Student: The target is the PhnO protein from Actinomycetes, possibly just one domain. Where is its binding site?

Target: MIRLIALDPSRRADWAELIAAFDGGAVDGSGFDAGEEIDTSEAGFGAYLEHRLGEADTAREPAPGRVHCTDRWIEQDGRLVGFLAIRHALNRFLFDVGGHIGYSVRPDARLRGVATAALAAGVEEARALGIDPVLVTCREDNEGSRRTIEANGGRLDGGGADGRLDGGGESGSDGMRRYWIGAAARPTRPAA

Starting nanobody: QVQLVESGGGVVQPGRSLRLSCAASGFTLSYYNMGWYRQAPGKQRELVARIFYNSGSKNYADSVKGRFTISRDNSKNTMYLQMNSLKPEDTAVYYCAAYISYEDDIRALHWGQGTQVTVSS

Predicted structure:
């Protein structure tokens, strides 16, 4: 059983184990950046919860250049297996690169079914937040992500590696695939 | 308007110290990854130190480890670079930058104008 669950303050040890399972690899959808050293102590977990839950709180204004974001853990049969984040809106960077949904599954639980089920649940949560269509991106060379997104009904923007870009195919669009999930017309690219 | 302003540069003798400041206006710096970069004449701009917004963790270039310290003071919306045991090879224009990263993609959003550091041989 694959579920998206809320961040649970009582599960630091499970979260720390999940972080360790990525063994320094990319932790997309976790709130951490590439190259970031992650403090998994009680203090580090407390700071992580405060930051991530704060970004989900729509009663707060987001910081300039940032958006509201709902964070989830991916759980399989009671074990944490990954991260998923839902960005409530697209700024220029998220439109070009990050998308509405970012996710990752720990290497030792990577089966196409896990990521596919997690993304399906994430799209349903995004829809409940009023997001339609949902933008999901991946690098051109990431076949696993391409298949996961396409299995969820992703339609490639622009029909090519660069996608269709009004206002230019700028800013790291080289080698990125942008998929839209849902029937609604896609939004125009946000202003800088 | 977003603005980053560096200060604290100057001419110093080898072995001395300098403290650079990067004051942010128009945004709250603690919501972004922040970094110090430097560019020596005829060379490409290189990362010196960075601090991640979410965790506060820090990275340093090998050439400055143990001598330079990045820090921030969120109450003053300012980032610092403490540069100890300066060497002639540290001579460069130093820039601060604010950036975000998602997955493997890192994009600098804003650069400061730079401050000159000269270590006389």

Tutor: It spans target loops A26–E37 and A63–V67, helix residues including H51, F93 and V97, and strand residues R87, R139 and M176. Both chains are numbered sequentially, without antibody conventions. However believable, all structures and binding effects here are computed, not measured.

Student: Is the nanobody mutant F52H, in CDR2, a tighter or looser binder than the start, our first baseline?

Tutor: Looser, by prediction. Neither can be placed reliably on the target, so contacts offer no explanation.

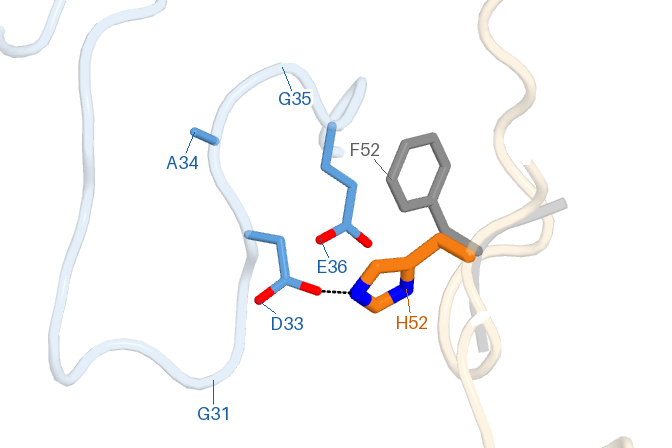
F52H near target G31 and D33–E36, with the old side chain gray, the new one orange and target residues blue. Each close-up shows one of several predicted models, with close polar atoms joined by dashes; a bond that most other predictions lack is treated as absent in the text.

Student: Tell me plainly whether F52I helps or harms binding.

Tutor: It harms predicted binding. The pose remains uncertain, though both results suggest a preference for phenylalanine, which stays.

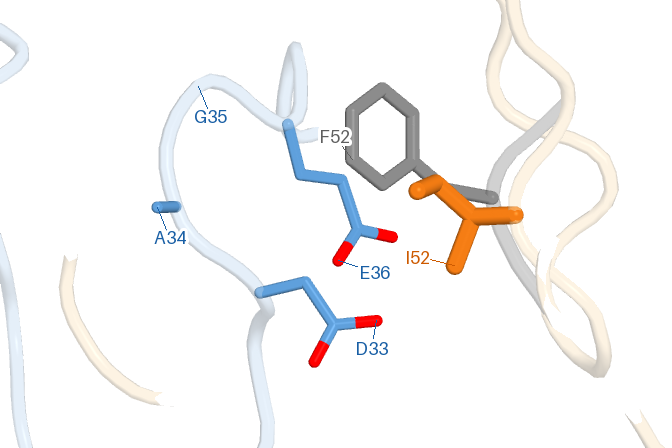
F52I near target D33–E36.

Student: D105, in CDR3, has no reliable contacts either. Does D105F leave binding intact?

Tutor: Yes, and it is predicted to improve it. F105 rests against target F93, V97, R139, D174 and M176, a largely hydrophobic patch that probably suits a ring better than a carboxylate. This becomes the baseline.

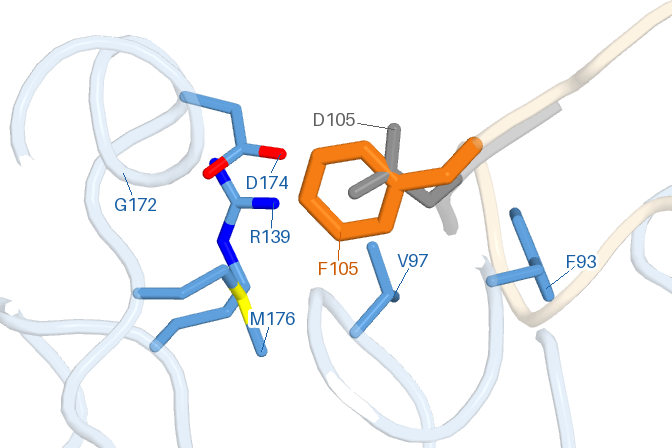
D105F among target F93, V97, R139, D174 and M176.

Student: In CDR1, Y31 touches target A63, and its backbone hydrogen-bonds to R66. Does Y31F help or hurt?

Tutor: Neither, in the model. Both contacts survive, so the hydroxyl seems dispensable. The baseline keeps Y31.

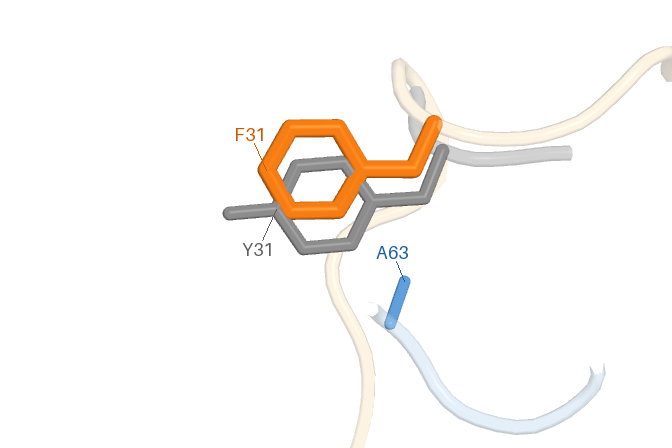
Y31F beside target A63.

Student: I100, in CDR3, leans on target F93. Is I100D tighter or looser than the baseline?

Tutor: Neither; predicted affinity is similar. D100 still meets F93 and adds a salt bridge to target R66, perhaps offsetting the cost of partly burying a charge. I100 stays.

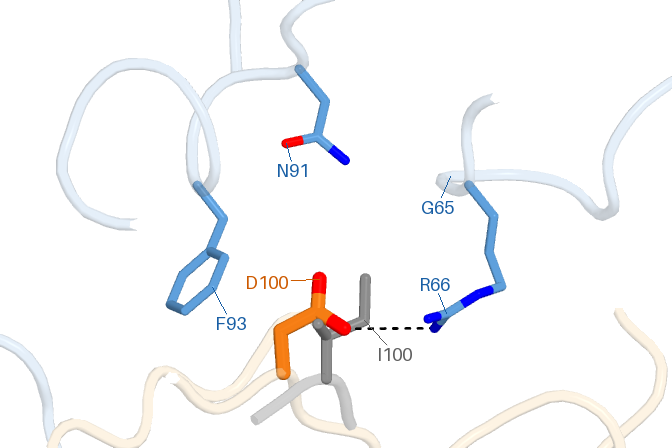
I100D with target G65, R66, N91 and F93.

Student: Its neighbor S101 hydrogen-bonds to target D33. Tell me whether S101Y helps or harms.

Tutor: It helps computed binding and is carried forward. The pose shifts, and Y101 lies against target F93 and L94, plausibly burying more nonpolar surface. Binder I100 gains packing and a backbone hydrogen bond with target R66, while binder Y31, N54 and S55 lose hydrogen bonds to target R66, G31 and E36, respectively.

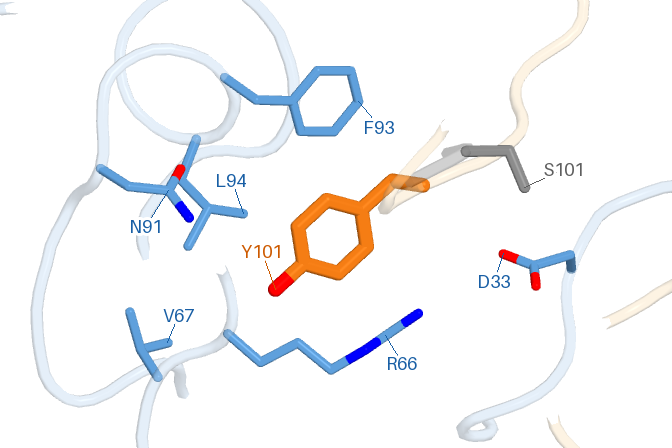
S101Y with target D33, R66, F93 and L94.

Student: D104, in CDR3, only grazes target A34 and R139. Does binding survive D104S?

Tutor: Yes, with a large predicted gain, making this the baseline. S104 hydrogen-bonds to target D28 and R139 through both side chain and backbone. A small, neutral hydroxyl probably fits where D28 would repel an acid. The pose shifts again: binder S55 packs against target E36, while binder Y101 meets target D33 and takes over I100's backbone bond to target R66.

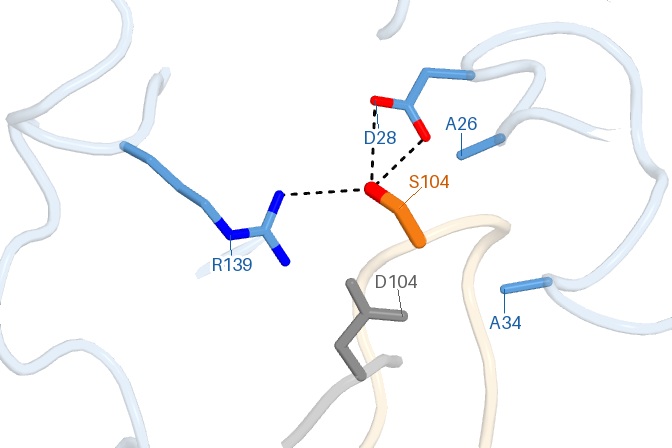
D104S near target A26, D28, A34 and R139, with the old binder laid onto the new pose.

Student: In CDR2, S55 now touches target E36 and hydrogen-bonds to it through backbone and side chain. Does S55P help or hurt?

Tutor: It hurts predicted binding badly. P55 makes no lasting contact, likely because proline has neither a hydroxyl nor a backbone NH to donate. Binder S57 also trades target E37 for E36, and binder F52 loses target A34.

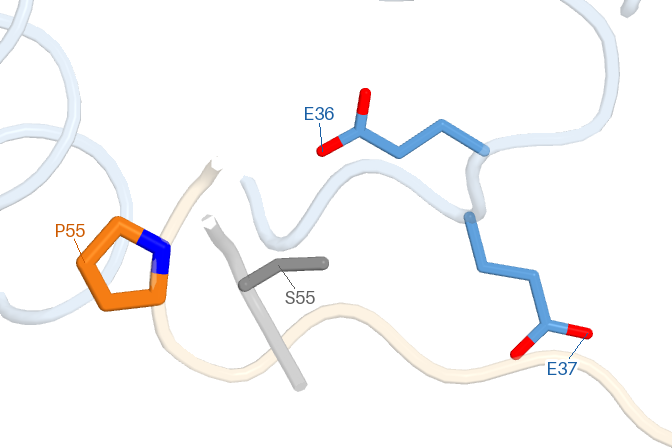
S55P beside target E36 and E37.

Student: Y31 now rests on target A63 and P64. Against this baseline, is Y31F tighter or looser?

Tutor: Neither; modelled affinity is about the same. The ring keeps both contacts, again apparently without needing the hydroxyl. Y31 remains.

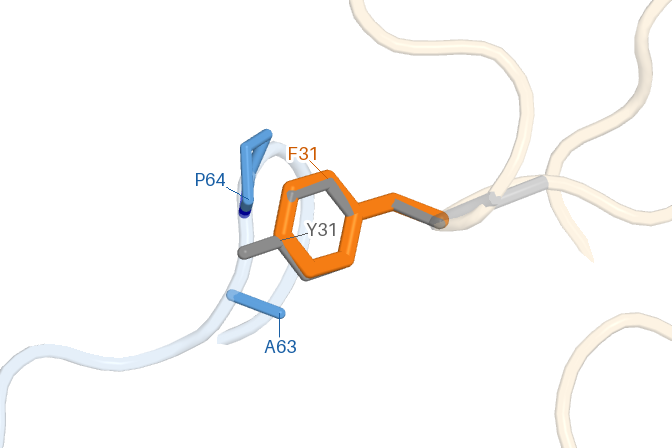
Y31F beside target A63 and P64.

Student: Y32, also in CDR1, merely brushes target P64. Plainly, does Y32N help or harm?

Tutor: It greatly harms predicted binding, and no dependable pose remains. So faint a contact cannot explain that; the ring may instead support the nanobody's own loops.

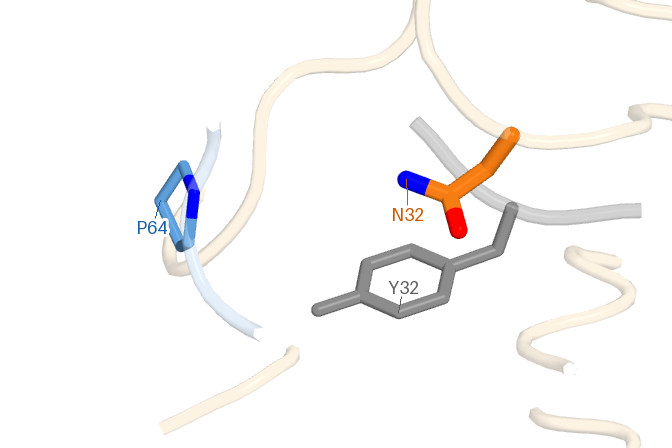
Y32N beside target P64.

Student: F105 sits against target F93, V97, R139 and M176. Does F105E leave binding intact?

Tutor: No, it is expected to impair it severely. In a different pose, E105 forms a salt bridge with target R139 but lies near the like-charged D141. As with the original aspartate, an acid seems a poor replacement for hydrophobic packing.

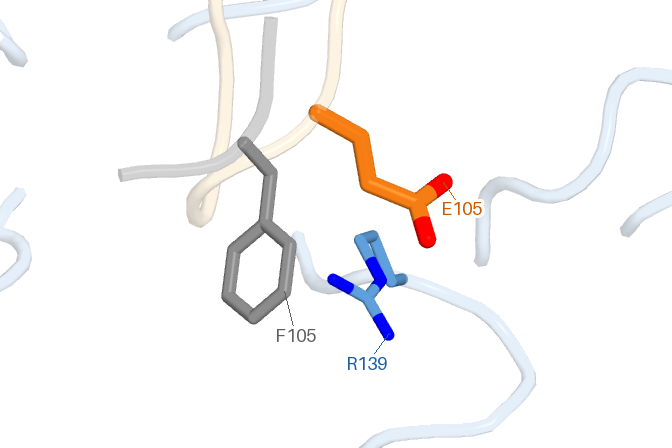
F105E near target R139, with the old binder laid onto the new pose.

Student: N54, in CDR2, touches and hydrogen-bonds to target H51. Does N54Q help or hurt?

Tutor: Neither, by prediction. Q54 keeps the packing without the hydrogen bond, which suggests that bond adds little. The substitution is not kept.

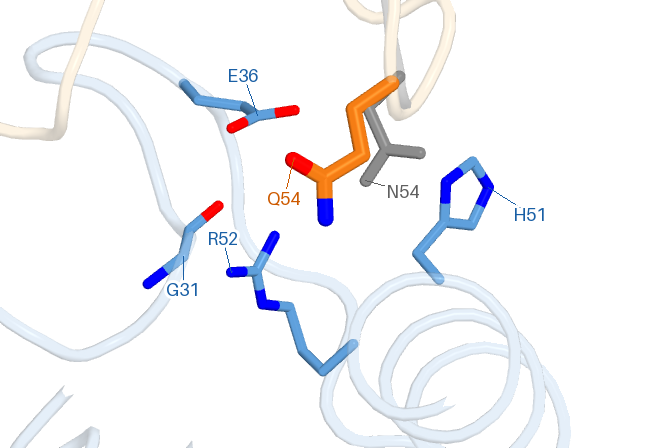
N54Q with target G31, E36, H51 and R52.

Student: Binder Y53 also hydrogen-bonds to target H51. Is Y53E a tighter or looser binder?

Tutor: Far looser, as computed. The mutant has no trustworthy pose to explain why. Losing the ring could matter, as could adding negative charge near the target's acidic loop.

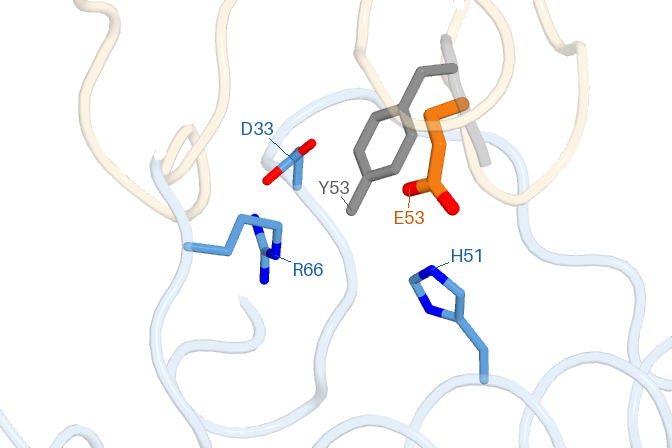
Y53E with target D33, H51 and R66.

Student: S104 hydrogen-bonds to target D28 and R139. Tell me whether S104Q helps or harms.

Tutor: It harms modelled binding. Q104 loses those bonds and only skims target D28 and A34. Binder Y102 and F105 find new contacts but lose target R87 and R139, respectively. Glutamine is probably too long, so being neutral and polar is not enough.

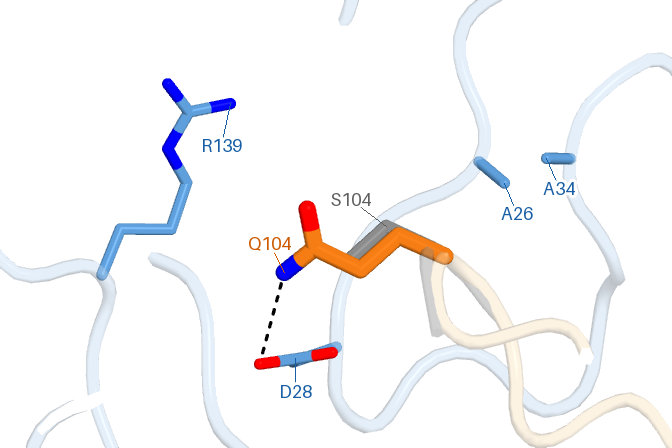
S104Q with target A26, D28, A34 and R139.

Student: Y101 lies against target D33, with its backbone bonded to R66. Does Y101I preserve binding?

Tutor: No, predicted binding falls sharply. I101 touches target D33 and A34, but the backbone bond disappears, and binder E103 loses contacts with target V27, G29 and G31. Tyrosine may brace CDR3 in a way that neither branched isoleucine nor small serine can.

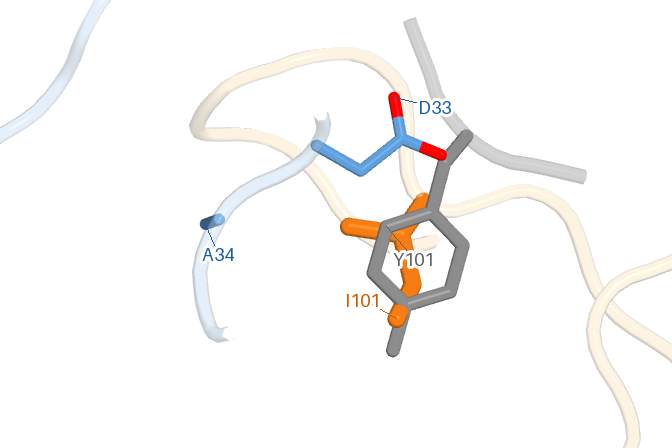
Y101I beside target D33 and A34.

Student: Which design comes out best overall?

Tutor: S101Y/D104S/D105F, which has a confidently modelled interface and is predicted to bind far better than the start.

Final nanobody: QVQLVESGGGVVQPGRSLRLSCAASGFTLSYYNMGWYRQAPGKQRELVARIFYNSGSKNYADSVKGRFTISRDNSKNTMYLQMNSLKPEDTAVYYCAAYIYYESFIRALHWGQGTQVTVSS

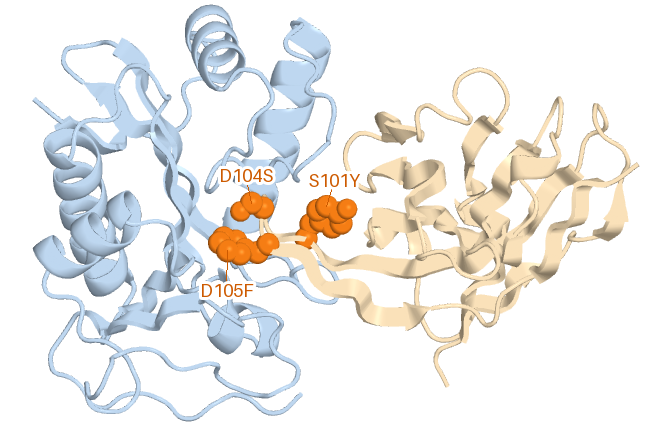
The final complex, with the target pale blue, the binder pale orange and side chains that differ from the start as orange spheres.

Student: What does this target want from a binder?

Tutor: In CDR3, the predictions favor phenylalanine at 105 for the target's hydrophobic patch, a small hydrogen-bonding serine at 104, and tyrosine at 101. In CDR2, they favor aromatic F52 against target D33–E36, Y53 bonding to target H51, and S55 bonding to target E36. CDR1's Y32 seems worth keeping despite its slight contact.

Other binder residues carry modelled contacts but go untested: Y102 packs against target R66, R87, F93 and L94; E103 lies along the target's V27–A34 loop and forms a salt bridge with R87; and R107 pairs with target D96.

Binder positions 31, 54 and 100 tolerate the substitutions tried. The predictions argue against acids at 53, 104 and 105, histidine or isoleucine at 52, proline at 55, asparagine at 32, isoleucine at 101 and glutamine at 104. A new salt bridge alone is no reason to expect tighter binding.